The target is a bacterial dihydrofolate reductase: MTEPFLDIVVAMAENGIIGRDGDMPWHLSTDLKHFKALTLGRPMVMGRKTFEAIGKPLPGRETLVVSRDPAFAPDGVTVLSDLDAALEAARASAVAKGVPSFVVAGGGVLYAATIERADRLFVTRVAAAPEGDTRFPPIDPARWELTASEPMVRGPRDSADATFETWTRRR

The starting design is a 72-residue minibinder: MTREERAAEFLAAFRAHMEANGDARDMTKEVYHIFQDGWDEFSDLMDDEDIFMVGKALRSYRRYAREQGIPL

Predicted structure:
């Protein structure tokens, strides 16, 4: 098994917005299934606000949360005060489990801090341009190649159209 | 009734309530505690969509209650 990939998984609007007040401005049930398919069985790193927006560790994913608050110790979660420590713990766990990747799942501070280290970006591009306070960093086409793009098949509980994109780091 | 059957009943009741009301701010404190109890008891049996759906409603009501000075 080669070194596991560091994958970023994110849903963002066409204008780069990924959240408002710690919440998503859209609801895409079909994207949640896509997210599960990308993350199941993989160690998953997130910030405290992202974890609190979900409310509990997602089944089948080892959850690591970056937080400097020593009192923050929710059940079923590994809390680390340092992003580098969290990424190394996730990588080591992926190796131990024999899985090919570990995941960063947000929020905006973690995306900004990890995009230059990521191997792949799995982007759900939502056909919306909402107002919001959190953006995904620009995906520089000199550093990233769009290697897959397919429309989401919109289901009855999806509030918008979307496209599933895969970006691979240029060598 | 099995735990799994009770979880399914909880989720069906939650969905019916949210469809009829549409907004977490229309939740009463009493309904909030019912949904929080169901979350506490059944969230280990929920799939991702149900976790996101119920979790969002509970978080939205807690935010609303804080803004209104409603103790929980």
């Amino acid at each position: 098994m080669t070194e596991p990939f560091l994958d970023i998984v994110v849903a963002m609007a066409e204008n780069g917005i990924i959240g408002r007040d710690g919440d998503m401005p859209w609801h895409l049930s079909t994207d949640l299934k896509h997210f599960k398919a990308l993350t199941l069985g993989r160690p998953m790193v997130m910030g405290r606000k992202t974890f609190e927006a979900i409310g509990k560790p997602l089944p089948g994913r080892e959850t690591l949360v970056v937080s400097r608050d020593p009192a923050f110790a929710p059940d079923g979660v590994t809390v680390l005060s340092d992003l580098d420590a969290a990424l190394e713990a996730a990588r080591a766990s992926a190796v131990a489990k024999g899985v090919p990747s570990f995941v960063v799942a947000g929020g905006g501070v973690l995306y900004a801090a990890t995009i230059e280290r990521a191997d792949r970006l799995f982007v759900t591009r939502v056909a919306a341009a909402p107002e919001g306070d959190t953006r995904f960093p620009p995906i520089d086409p000199a550093r990233w190649e769009l290697t897959a793009s397919e429309p989401m098949v919109r289901g009855p509980r999806d509030s918008a159209d979307a496209t599933f994109e895969t970006w691979t780091r240029r060598r | 009734m099995t735990r799994e059957e009770r979880a399914a009943e909880f989720l069906a009741a939650f969905r019916a309530h949210m469809e009829a009301n549409g907004d977490a701010r229309d939740m009463t404190k009493e309904v909030y505690h019912i949904f929080q109890d169901g979350w506490d008891e059944f969230s280990d049996l929920m799939d991702d969509e149900d976790i996101f759906m119920v979790g969002k409603a509970l978080r939205s009501y807690r935010r609303y209650a804080r803004e209104q000075g409603i103790p929980l």

The site combines a nonpolar patch of the target (L32, I54, L58 and P59) with surrounding charged residues, including D23, K36, K56, R61 and R157. At the start, the binder's third helix lays I51 and F52 on the patch, while its D48, E49 and R59 form salt bridges with target R61, R157 and D23, respectively. From the second helix, W39 rests against target G55 and K56. All structures and binding outcomes here are computational estimates, and none has been measured. Each mutant is made from the current lead, the best design up to that point, and compared with it.

What happens with I to W at position 51 and F to W at position 52, both in the third helix? The mutant is predicted to bind far more weakly. In the starting design, I51 touches target K56, L58 and P59, and F52 sits against target L32, I54 and L58. The mutant cannot be placed on the target with confidence. Two tryptophans may be too bulky for this patch, though their effects cannot be separated.

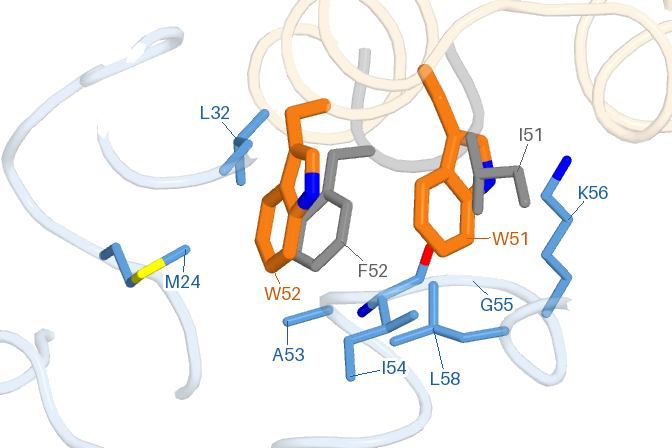
I to W at position 51 and F to W at position 52, with old side chains gray, new ones orange, and target residues including L32, I54 and L58 blue. These views use one predicted model apiece and draw its polar contacts as dashes; the discussion ignores those that don't recur across predictions.

How does the third helix take D to E at position 48 with R to Q at position 59? Predicted binding is reduced. Binder D48 lies against target K36 and pairs with R61, while binder R59 pairs with target D23 and both touches A53 and hydrogen-bonds to its backbone. Glutamate moves the negative charge farther out, and glutamine removes the positive one. With no reliable pose, it is unclear which matters more.

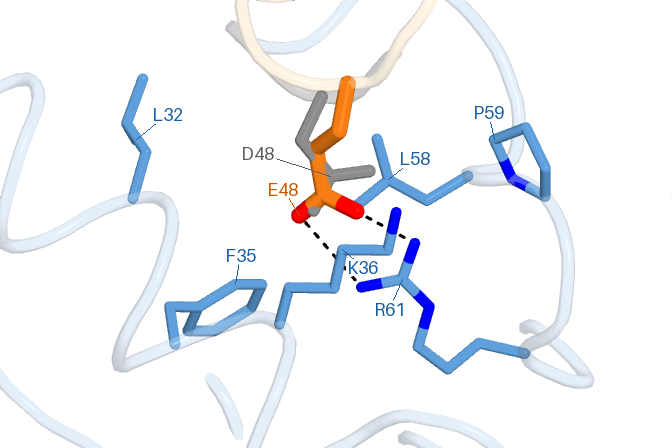
D to E at position 48, with target K36, L58 and R61.

What about K to H at position 56 of the binder, in the same helix? The mutation is predicted to be tolerated, with binding about the same. The lysine only grazes target D23 and M24. Histidine forms a hydrogen bond to D23, and binder R59 gains one to the backbone of target G22. Such exposed bonds may do little more than replace bonds to water. The starting design remains the current lead.

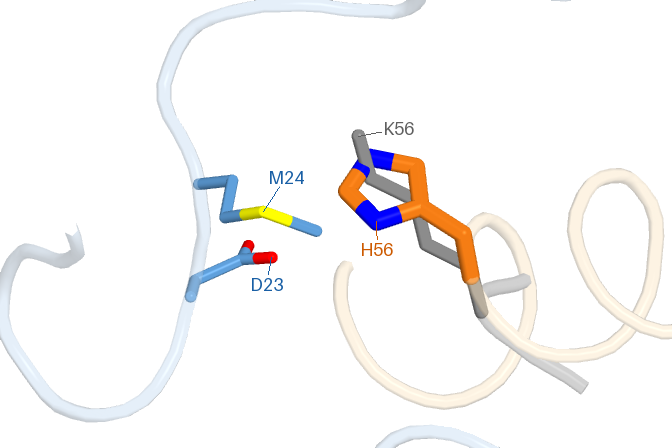
K to H at binder position 56, with target D23 and M24.

What follows from D to L at position 26, in a binder loop? This mutant is far superior by the score and becomes the current lead. Neither side chain makes steady contact with the target, but the interface shifts elsewhere. Binder D40 gains a salt bridge with target K56, binder D48 moves its packing from target K36 to L58, and binder R15 no longer sits near the like charge of target R157. Leucine may act indirectly, by changing how the binder's helices settle.

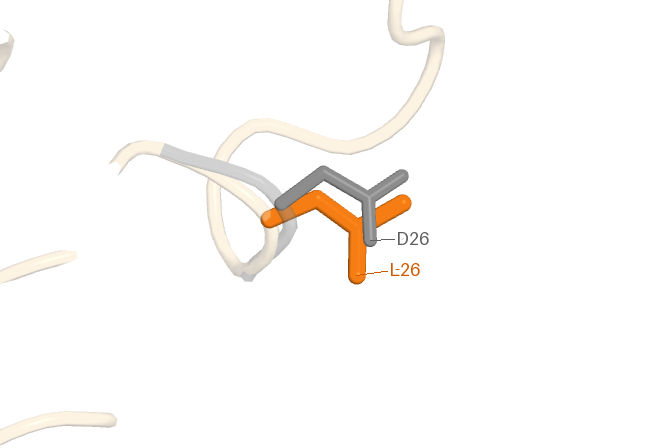
D to L at position 26, with the old binder laid onto the new pose and no target residue close enough to draw.

What is the effect of R to W at position 59, in the third helix? It is predicted to impair binding. Arginine touches target A53 and hydrogen-bonds to its backbone, whereas tryptophan spreads over target G22, E52 and A53 without that bond. Elsewhere, binder D40 loses its salt bridge with target K56, and binder R15 is again close to target R157. The large ring may nudge the binder into a poorer position despite covering more surface.

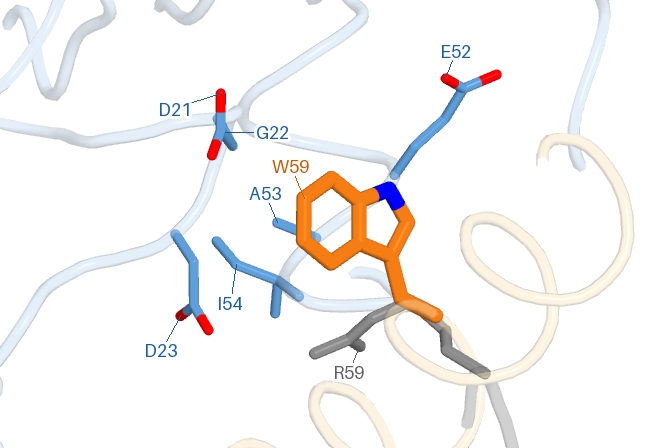
R to W at position 59, with target G22, D23, E52 and A53.

How does the binder fare with I to M at position 51 and F to K at position 52? Predicted binding is sharply reduced. In the current lead, these third-helix residues together cover target L32, I54, L58 and P59, while the mutant has no dependable pose. Placing a charged lysine among nonpolar groups is likely to be costly, although the more flexible methionine may also contribute.

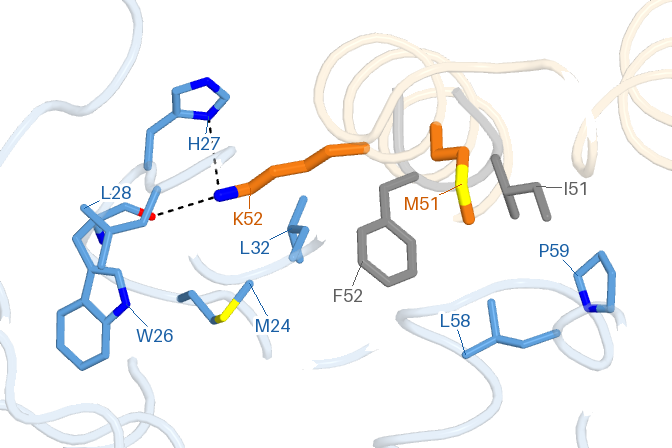
I to M at position 51 and F to K at position 52, with target residues including L32, L58 and P59.

What does D to N at position 40 do in the second helix? The mutation is predicted to be very damaging. Aspartate forms a salt bridge with target K56, while asparagine keeps no steady contact with the target. Because the two side chains are nearly the same size and shape, this single mutation points to the negative charge as the useful feature.

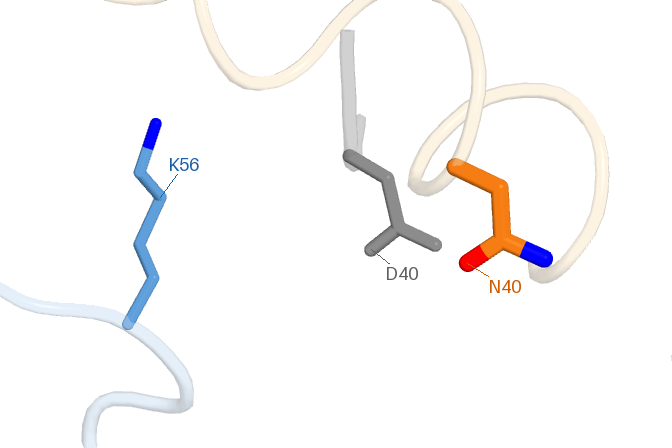
D to N at position 40, with target K56.

What comes of D to W at position 48 with E to D at position 49, in the third helix? The mutant is far inferior by the score. Binder D48 rests on target L58 and pairs with R61. Binder E49 hydrogen-bonds to target H27 and S29, touches L32 and pairs with R157. No trustworthy pose emerges for the mutant. Tryptophan removes one charge and aspartate shortens the reach of the other, so either could upset these polar contacts.

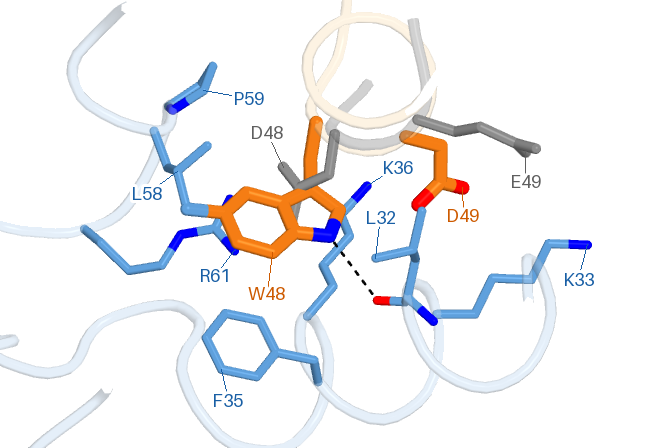
D to W at position 48 and E to D at position 49, with target residues including L32, K36 and R61.

What happens with H to Q at position 33, in the second helix? The binder is predicted to bind much more weakly. Neither residue touches the target steadily. Binder S43 gains a backbone hydrogen bond with target K56 and binder I51 gains contact with that lysine, but the salt bridge from binder D40 disappears. Histidine may help hold the second helix in place, although the contacts do not show how.

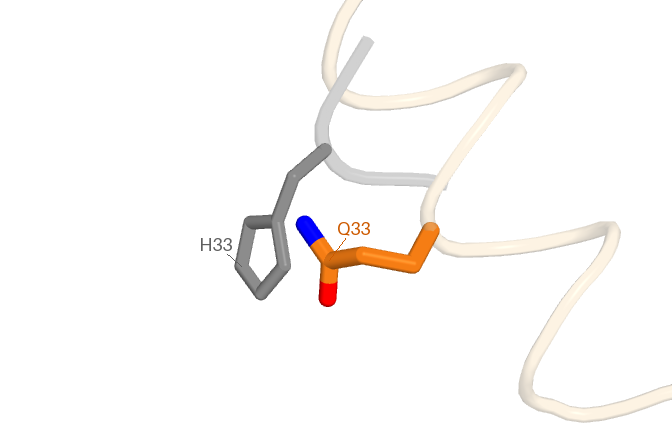
H to Q at position 33, with no target residue close enough to draw.

What about D to L at both position 40, in the second helix, and position 48, in the third? Together they are predicted to impair binding severely. The aspartates pair with target K56 and R61, respectively, and leucine can form neither salt bridge. The mutant's placement is uncertain. Losing the charge at position 40 already hurt on its own, so this result says little about position 48 separately.

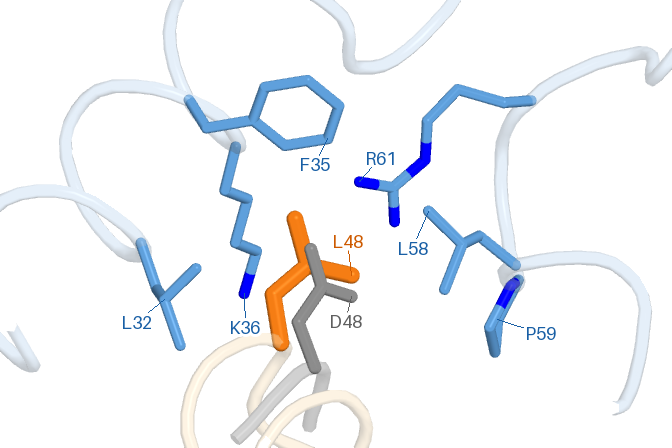
D to L at position 48, with target K36, L58 and R61.

How does the second helix take W to F at position 39? Predicted binding is improved, and this mutant becomes the current lead, keeping L26. Phenylalanine lies against target G55 and K56, just as tryptophan did. The smaller ring may fit this stretch of loop more comfortably, but the unchanged contacts do not explain the gain.

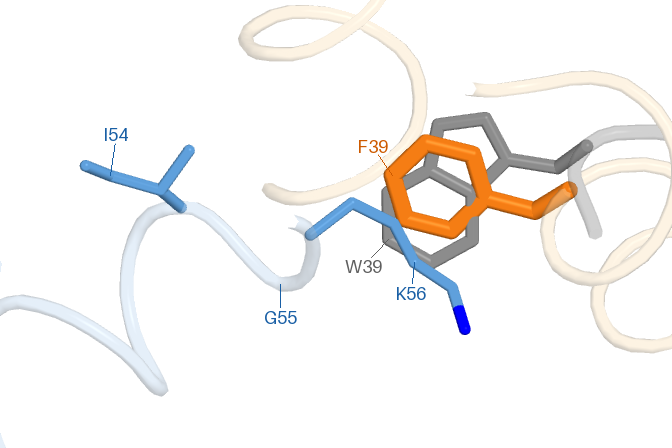
W to F at position 39, with target I54, G55 and K56.

What follows from I to V at position 51 with R to Q at position 59, both in the third helix? This mutant is inferior by the score. The shorter valine keeps target L58 but loses P59. Glutamine still touches target A53, but lacks arginine's hydrogen bond to that backbone and its salt bridge with target D23, which binder K56 now pairs with instead. Thinner coverage of the nonpolar patch is a plausible cost, though neither mutation is isolated.

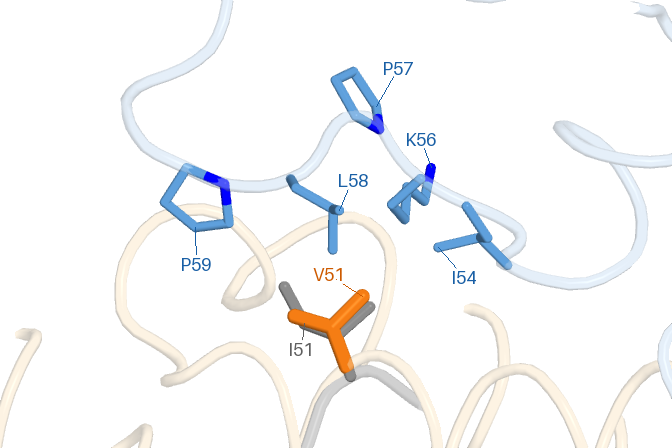
I to V at position 51, with target K56, L58 and P59.

What is the effect of D to A at position 48 with R to P at position 63, again in the third helix? The pair is predicted to be highly damaging. In the current lead, D48 touches target K36 and L58 and pairs with R61, while R63 pairs with target D23. The mutant lacks both charges and has no convincing pose. Proline may also distort the helix, since it cannot donate a backbone hydrogen bond.

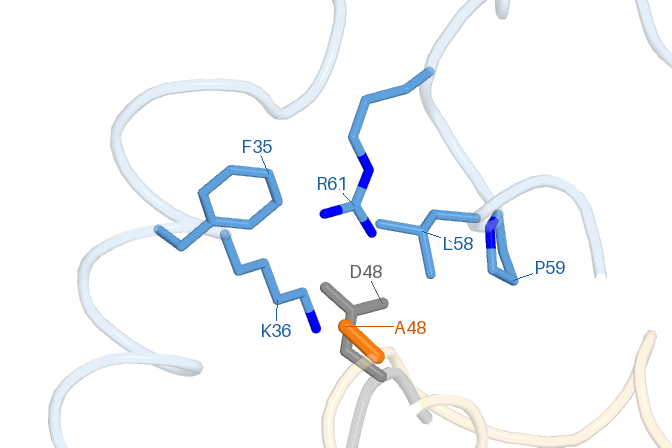
D to A at position 48, with target K36, L58 and R61.

What does G to M at position 55 of the binder do in that helix? Predicted binding is greatly reduced. The glycine only brushes target A53 and I54, and the methionine mutant cannot be positioned reliably. Having no side chain probably lets the helix approach the target closely here, leaving too little room for methionine.

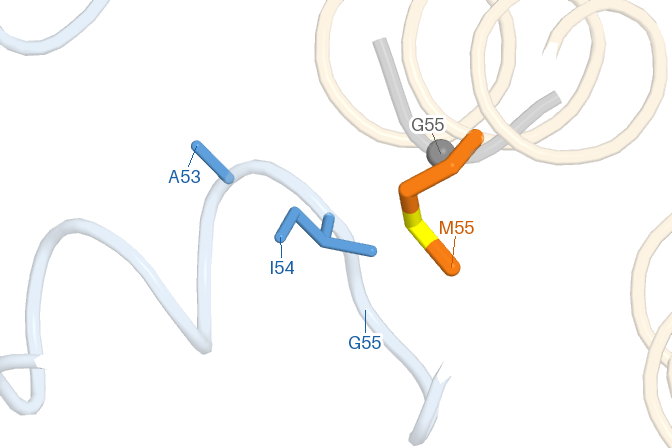
G to M at binder position 55, with target A53, I54 and G55.

How does the binder fare with D to E at position 47, in the loop before the third helix, and R to Q at position 59? The mutant is predicted to bind more tightly and becomes the current lead. D47 has no steady target contact, but the longer glutamate reaches target K36 to form a salt bridge. Q59 keeps contact with target A53 while giving up arginine's bonds to that backbone and to target D23, and binder D40 gains packing against target K56. The new salt bridge plausibly drives the gain, but neither mutation is tested alone. This result also suggests that Q59 need not explain the earlier losses in mutants carrying it.

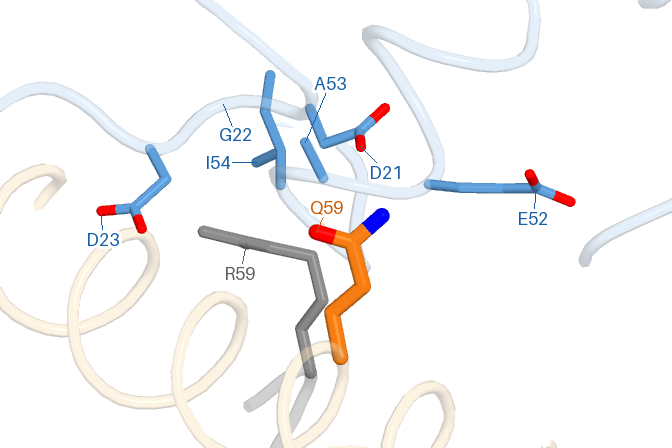
R to Q at position 59, with target D23, E52 and A53.

The best design overall carries D to L at position 26, W to F at position 39, D to E at position 47 and R to Q at position 59: MTREERAAEFLAAFRAHMEANGDARLMTKEVYHIFQDGFDEFSDLMEDEDIFMVGKALQSYRRYAREQGIPL

It is predicted to bind far more tightly than the starting design, and its interface is modelled with confidence.

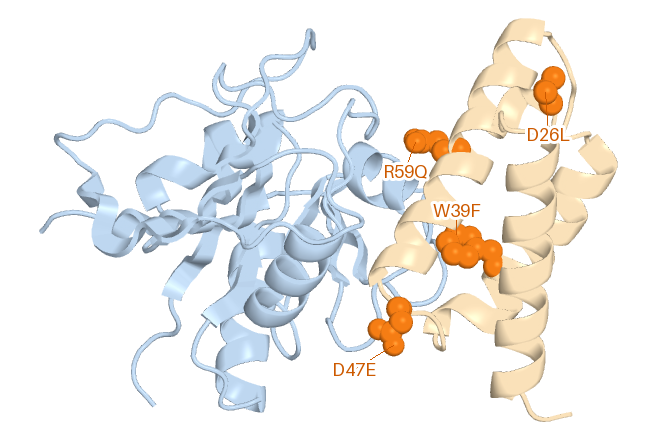
The final complex, with the target pale blue, the binder pale orange and the side chains that differ from the start as orange spheres.

The predictions favor a nonpolar center, with binder I51 and F52 covering target L32, I54, L58 and P59. Glycine at binder position 55 appears to allow a close approach, and phenylalanine is preferred to tryptophan at position 39. Around this center, they favor acidic binder residues facing the target's positive charges: D40 to K56, E47 to K36, D48 to R61 and E49 to R157. The evidence is most direct for D40, since the others change only in paired mutants. Toward target D23 and A53 there is more latitude, with lysine or histidine serving at binder position 56 and glutamine at position 59 in the best design. Away from direct contact, the predictions favor L26 and H33. They argue against bulk at positions 55 and 59, neutralizing D40, and the paired replacements that put tryptophans or a charge on the nonpolar patch.